Client: Which surface does this minibinder cover on its target, a TfoX N-terminal domain-containing protein from Micrococcales?

Target: MTEPDPAELFEDVVEALTAQGARSGRMMGRPMLSIGGRMLACLDDGVLGVRLGAGSAEHTAALALPDSALFSPGRSRRQFRDWVALAPTAGEHWVPYAEAALRRLTA

Starting binder: GEESEEEEEEKQSLRVYIMFLYFTAKDKLKKYKEFKDVLMSSSLEELRKIKRELEKELEKEGLIEYDQ

Computed backbone of the complex, before any changes:
């Protein structure tokens, strides 16, 4: 198997993060996670957008991963500077970075 | 019709994008259901206007930029 299923990867993220108090839901049909009413991650078009915050060490590190980019949801040409899009080929990193987004939003 | 299907696809893409703009600007999912109802009842022209208004706000804050 050359690439994991994004939906299955996201289920692992949901399990890990809801155990830490995040809420699972949908935003315009897109699976997403939130904490305290703030979006922290969203599965959009097969990639995981994570709200890491421009200027954080985690944001820089996530952008260095293969196939990562600033998140451009809804097939937009607009990149959201605080958000990084993680590819399924980096699936082992999805939980750790979603956890980083959770920590940032609960600090 | 086919034009109707293409228009609905454009509306849905706009709605997803607008929701990200909105909740980036507002930082909270408060009133999500109310805002979703507005977007679902908006014409394509109305969606484009909402999009431009939110983009202006986020650009001033330095929160979005063009894809390279």

Consultant: It covers a hydrophobic patch, including target Met27, Met39, Phe71, Pro73, Phe80 and Trp83, bordered by arginines. The binder's first helix lies across the patch, its second meets target Met28, and a short strand near its C-terminus pairs with the target backbone around Gln79. These structures and all effects on binding are computed estimates, not measurements.

Client: Could E65R/Y66D/D67N/Q68N weaken the interaction?

Consultant: Unlikely; it is predicted to strengthen it. In the binder's strand, Asp66 forms a salt bridge with target Arg78, where tyrosine only packed. Binder Arg65 keeps the backbone pairing, adds a hydrogen bond to target Gln79 and reaches Leu70, despite the like charge of Arg81 nearby. Binder Asn67 retains the backbone bond to target Arg77, while position 68 makes no lasting contact. No single mutation can be credited, and all four carry forward.

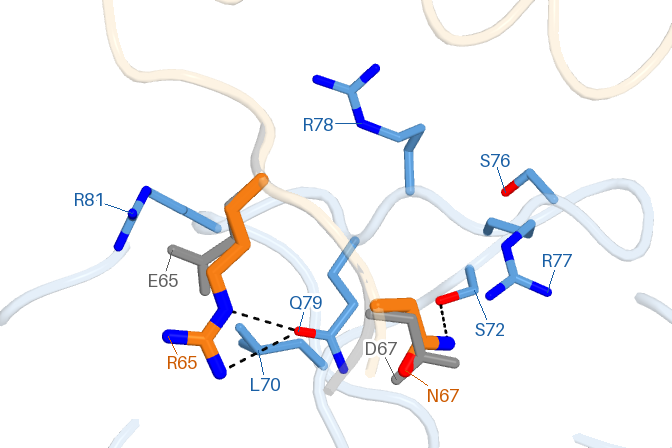
E65R and D67N near target Arg77, Gln79 and Arg81, with old side chains gray, new ones orange and target residues blue. Here and below, any dashes link polar atoms that lie close in one sampled model; the text goes by what most predictions agree on, which may be fewer bonds.

Client: Suppose I claim M40Q binds better than the best design so far. Do you agree?

Consultant: I disagree; the prediction is about equal. Either side chain on the second helix only grazes target Met28, so methionine stays.

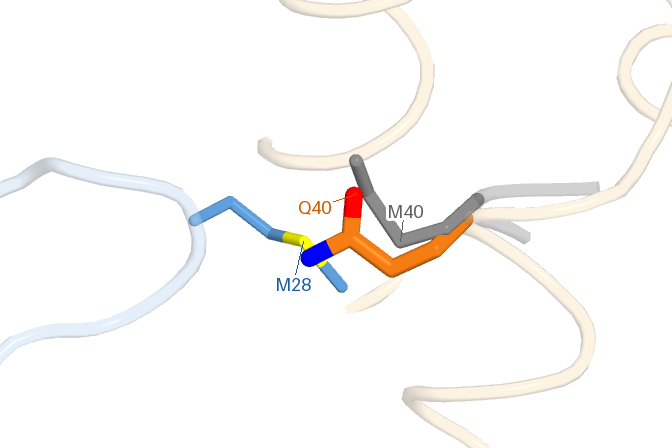
M40Q beside target Met28.

Client: How would you categorise K36Y/R65K?

Consultant: As neutral for predicted affinity, so it is not kept. Binder Tyr36 rests against target Met28 as lysine did. Binder Lys65 loses target Leu70 but preserves the hydrogen bonds to Gln79.

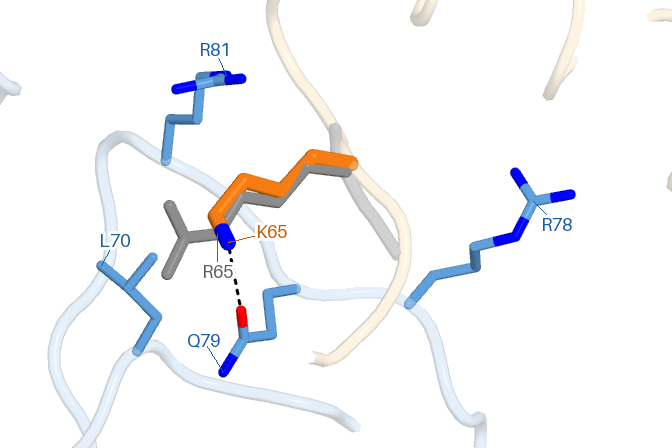
R65K near target Leu70, Gln79 and Arg81.

Client: Does S13H weaken or strengthen the binder's grip?

Consultant: It strengthens the modelled grip and carries forward. Serine on the first helix touched only target Gly74. Histidine also lies against Arg75 and hydrogen-bonds to it, so its longer polar side chain probably reaches this target loop better.

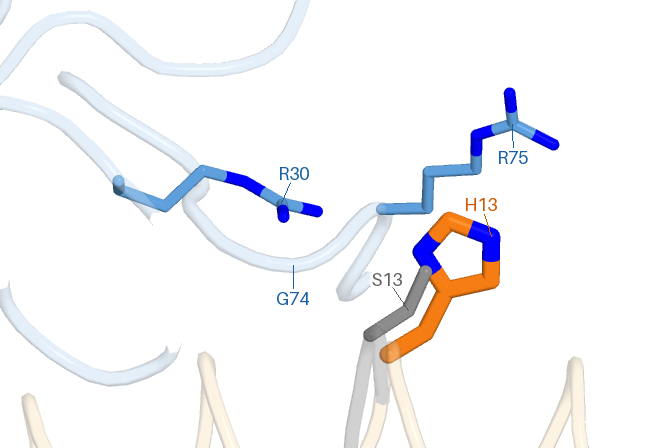
S13H beside target Gly74 and Arg75.

Client: Is E9Q/L21F/L29V/Y32F favourable or unfavourable?

Consultant: Strongly unfavourable in the prediction. The binder loses Glu9's salt bridge to target Arg75, Leu29's backbone bond to target Gly37, and Tyr32's hydrogen bond to the target Met28 backbone, since phenylalanine has no hydroxyl. Position 21 still meets target Phe80. The polar losses may add up, but their shares are unknown.

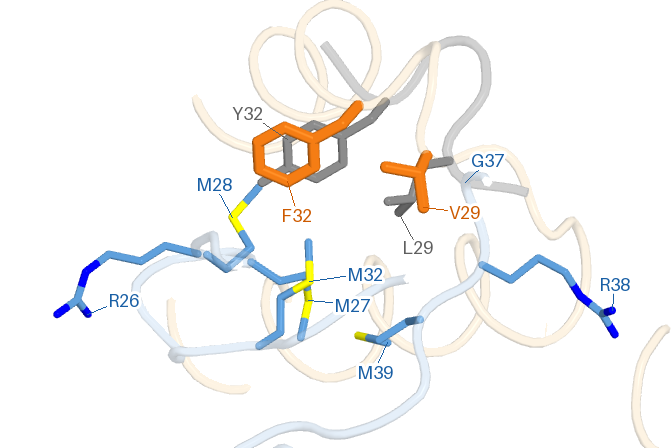
L29V and Y32F near target Met27, Met28 and Gly37.

Client: Does F20K/K28M/L63A/I64T compromise binding?

Consultant: Yes, predicted binding is far worse, and the mutant cannot be placed reliably on the target. Binder Phe20 sat in the middle of the hydrophobic patch, where burying a lysine's charge is plausibly costly. However, the other mutations alter residues that met target Arg38, Arg81 and Phe80, and may contribute.

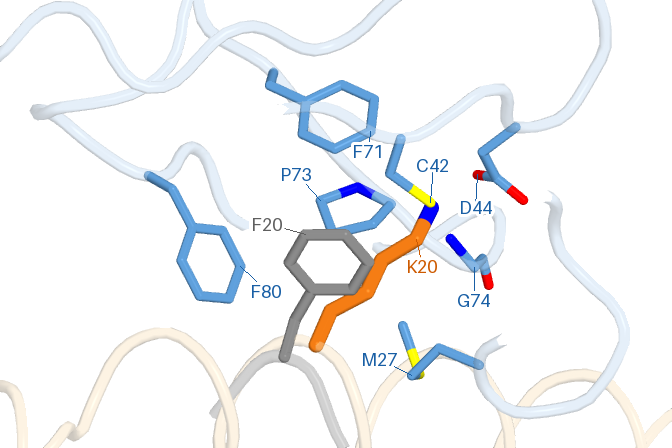
F20K laid onto the earlier design's pose, near target Met27, Phe71 and Phe80.

Client: Might Y17H/F20M/L29V/R65Q weaken the interaction?

Consultant: Yes, it is expected to. Binder His17 gains hydrogen bonds to target Ser76 and the Pro73 backbone, and binder Gln65 gains one to target Arg81. Meanwhile, binder Met20 loses target Cys42, and binder Val29 hardly reaches target Gly37. The cause is unclear, but extra hydrogen bonds evidently do not guarantee improvement.

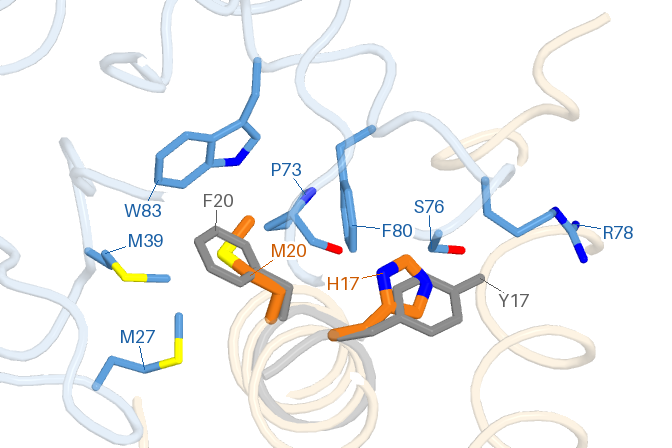
F20M and Y17H near target Pro73, Ser76 and Phe80.

Client: Would you agree that F20L/R65H makes a better binder?

Consultant: No, it is predicted to bind worse. The smaller binder Leu20 loses target Met27 and Cys42, while binder His65 loses target Leu70 and one hydrogen bond to Gln79. Either change could be responsible.

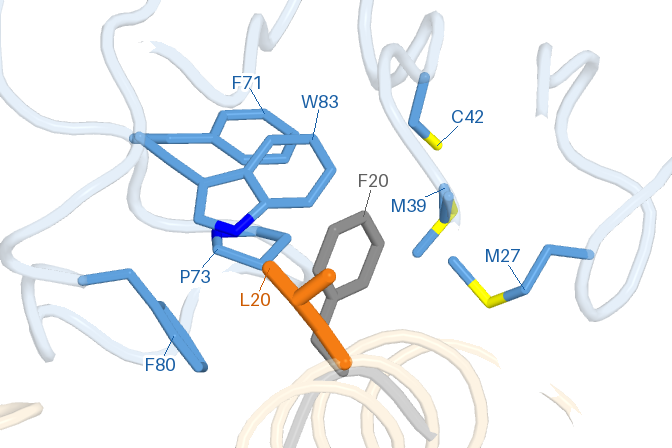
F20L among target Met27, Met39, Cys42 and Phe80.

Client: Is L21I/K28L/I64T/N67D affinity-enhancing, reducing or neutral?

Consultant: Greatly reducing, as computed. Binder Leu28 gives up target Arg38, and its loop neighbours lose a salt bridge to that arginine and the backbone bond to target Gly37. Binder Thr64 hydrogen-bonds to target Arg78 but brings a polar group beside Phe80, which position 21 still touches. Binder Asp67 drops a hydrogen bond to target Gln79. The damage may be shared.

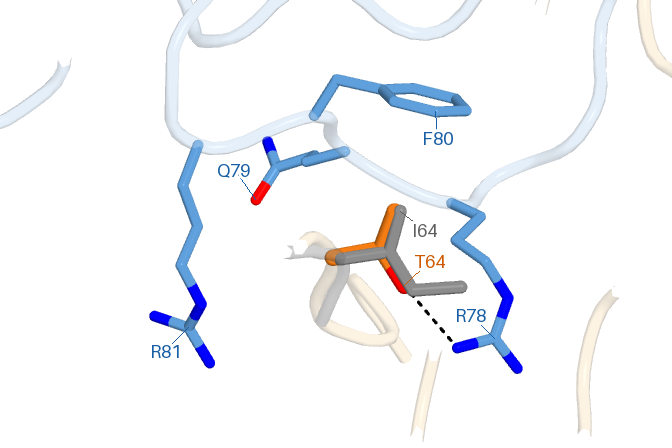
I64T beside target Arg78, Gln79 and Phe80.

Client: Would R15K/F20H/K28R/Y32T loosen or tighten the grip?

Consultant: Neither; the predicted grip is essentially unchanged, and the mutant is set aside. Binder His20 meets the same residues as phenylalanine, perhaps because it is also a flat ring, and binder Lys15 keeps target Met28. Position 28 leaves target Arg38 and position 32 disengages, with no apparent net cost.

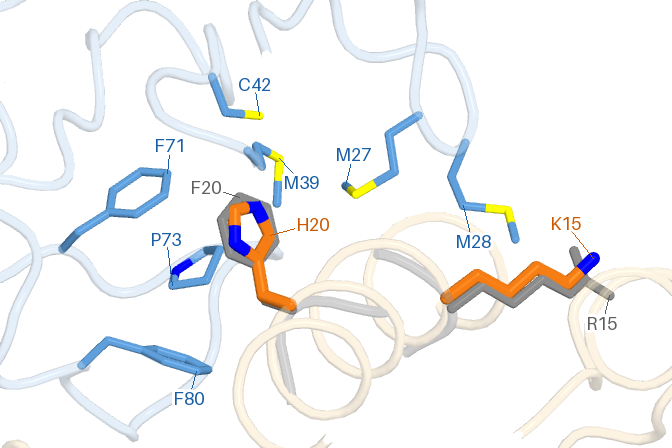
F20H and R15K near target Met27, Met28 and Phe71.

Client: Is L63I favourable for binding or not?

Consultant: It is predicted to be unfavourable. This loop residue keeps its backbone bond to target Arg81, although binder Arg65 stops packing against that arginine. Isoleucine branches closer to the backbone and may disturb the entry into the strand.

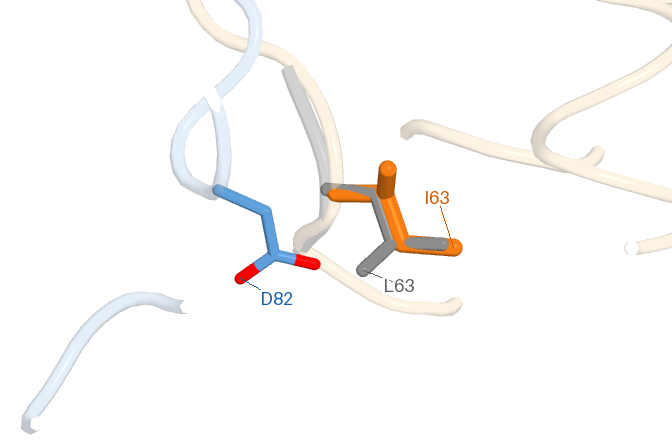
L63I near target Asp82.

Client: Does F20M alone compromise binding?

Consultant: No, its predicted binding matches the best design so far, which stays unchanged. Flexible, hydrophobic methionine covers the same target patch as phenylalanine, apart from Cys42.

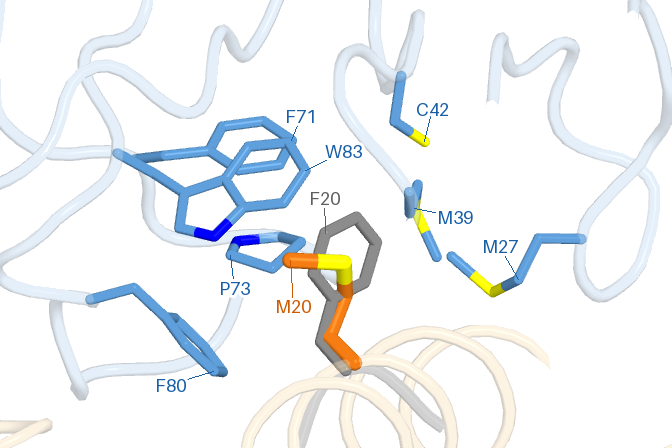
F20M among target Met27, Cys42, Phe71 and Trp83.

Client: Could K36R/I64V weaken the interaction?

Consultant: Yes, the prediction is weaker. Binder Arg36 still meets target Met28, and binder Val64 still meets target Phe80, but neighbouring position 65 loses its packing against target Arg81.

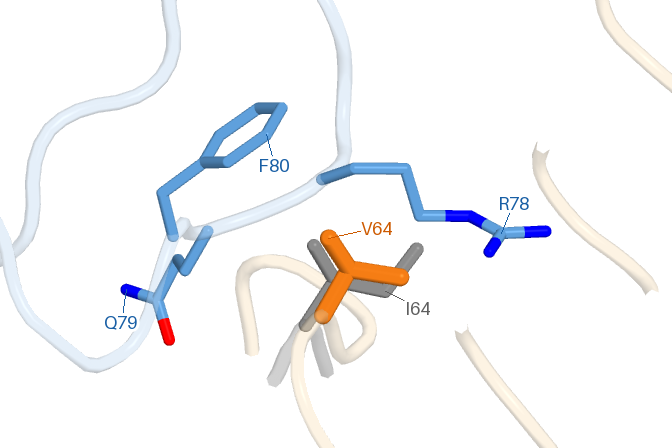
I64V from the double mutant, near target Arg78 and Phe80.

Client: Say I claim I64V alone improves binding. Agree or disagree?

Consultant: Disagree; modelled binding is worse, so K36R is not needed to explain the previous result. The same packing against target Arg81 disappears. Valine still touches target Phe80, but with one carbon fewer it may seat the strand less snugly.

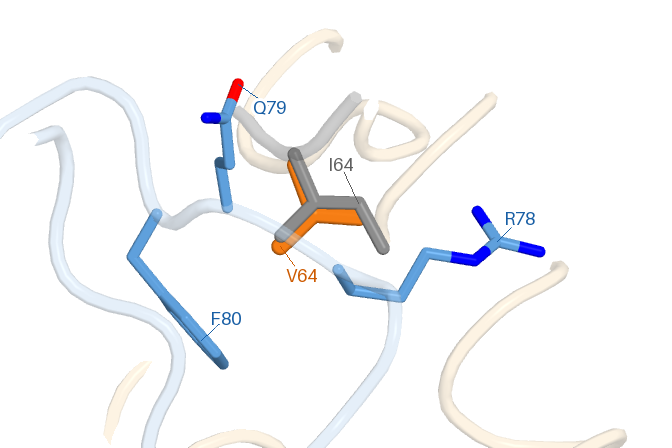
I64V beside target Arg78, Gln79 and Phe80.

Client: Which category does L29S/Y32M fall into?

Consultant: Affinity-reducing, by prediction. Binder Ser29 lets go of target Gly37, and binder Met32 loses tyrosine's contacts with target Met27 and Met28. Binder Asp27 also loses its salt bridges to target Arg38 and Arg51, suggesting that the loop shifts away.

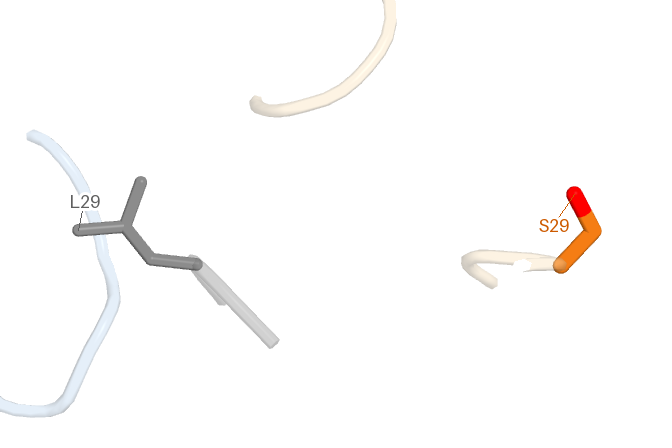
L29S with the old binder laid onto the new pose and no target residue close enough to draw.

Client: What does Y17H/F20A/L29V/R65Q do to the grip?

Consultant: It weakens the predicted grip greatly. This differs from the earlier Y17H/F20M/L29V/R65Q only at position 20, which points to alanine for the larger drop. Binder Ala20 reaches just target Pro73 and Phe80, probably leaving the patch underfilled despite new hydrogen bonds from positions 17 and 65.

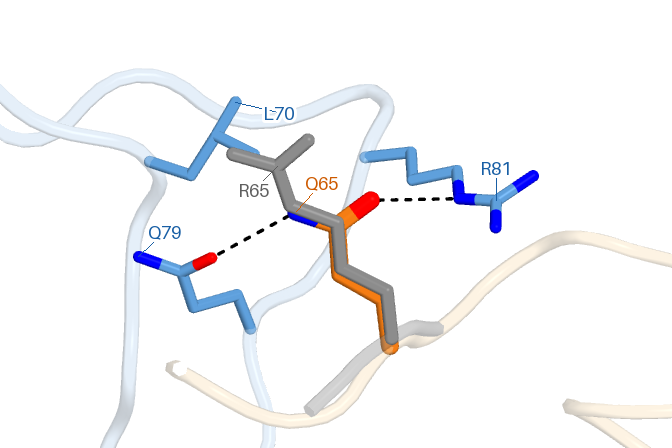
R65Q near target Leu70, Gln79 and Arg81.

Client: Is L29K/M40Q favourable or unfavourable?

Consultant: Neither; it looks neutral in the prediction and is not kept. Position 40 still only brushes target Met28. Binder Lys29 leaves target Gly37, and binder Asp27 loses its salt bridges. Those losses also accompany L29S/Y32M, so they cannot alone explain that mutant's decline.

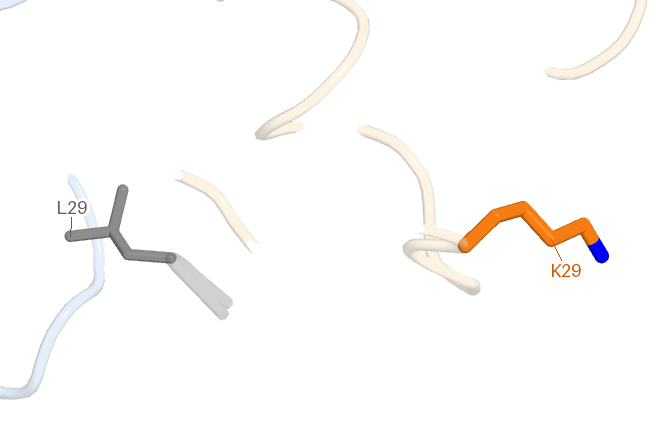
L29K with the old binder laid onto the new pose and no target residue within drawing range.

Client: Does F20M/T24V compromise binding relative to the best design so far?

Consultant: No, it is a predicted improvement, and both mutations are kept. Since F20M alone is neutral, T24V appears responsible, at least alongside methionine. Valine replaces threonine's hydroxyl with a methyl on the first helix, which plausibly suits the target Phe80 ring that both touch. Elsewhere, binder Glu59 and Arg65 add contacts with target Arg78, and binder Ile64 with target Gln79.

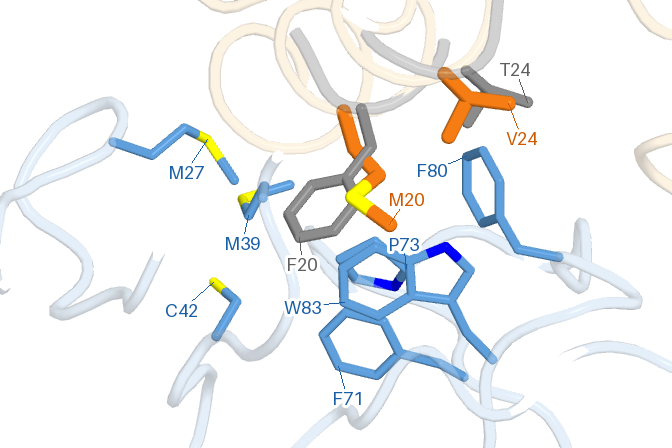
F20M and T24V near target Met39, Phe80 and Trp83.

Client: Which design comes out best overall?

Consultant: The one carrying S13H/F20M/T24V/E65R/Y66D/D67N/Q68N. It is predicted to bind far better than the start, with a confidently modelled interface.

Final binder: GEESEEEEEEKQHLRVYIMMLYFVAKDKLKKYKEFKDVLMSSSLEELRKIKRELEKELEKEGLIRDNN

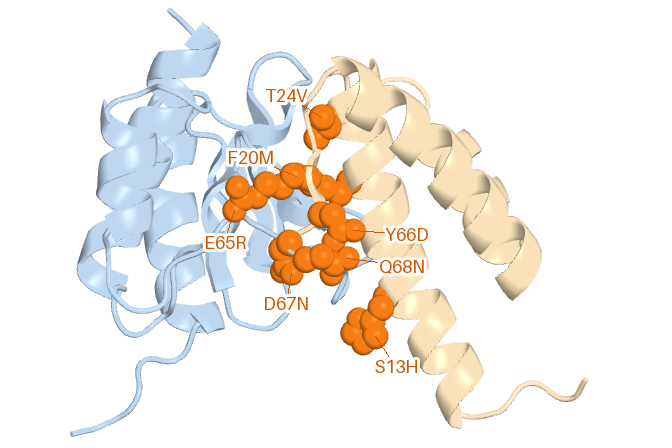
The whole final complex, with the target pale blue, the binder pale orange and side chains that differ from the start as orange spheres.

Client: So what does this target want from a binder?

Consultant: The predictions favour a helix that fills the hydrophobic patch. Binder position 20 suits phenylalanine or methionine, and histidine is tolerated in one combination. Alanine is disfavoured there, while lysine and leucine appear only in poorer mutants with other changes. Alongside Met20, the binder does better with valine at 24 against target Phe80. Histidine at 13 is favoured, reaching target Arg75.

They also favour a strand paired with the target backbone from Arg77 to Gln79 and Arg81. Keep binder Leu63 and Ile64, where even the conservative L63I and I64V lower predicted binding. Binder Arg65, Asp66, Asn67 and Asn68 are favoured as a group, with the aspartate facing target Arg78.

Binder positions 36 and 40 look tolerant of the changes tried. Positions 28, 29 and 32 give mixed results and never change alone, so leaving them is the cautious choice. Above all, the predictions argue against giving up close hydrophobic packing, even where new hydrogen bonds form.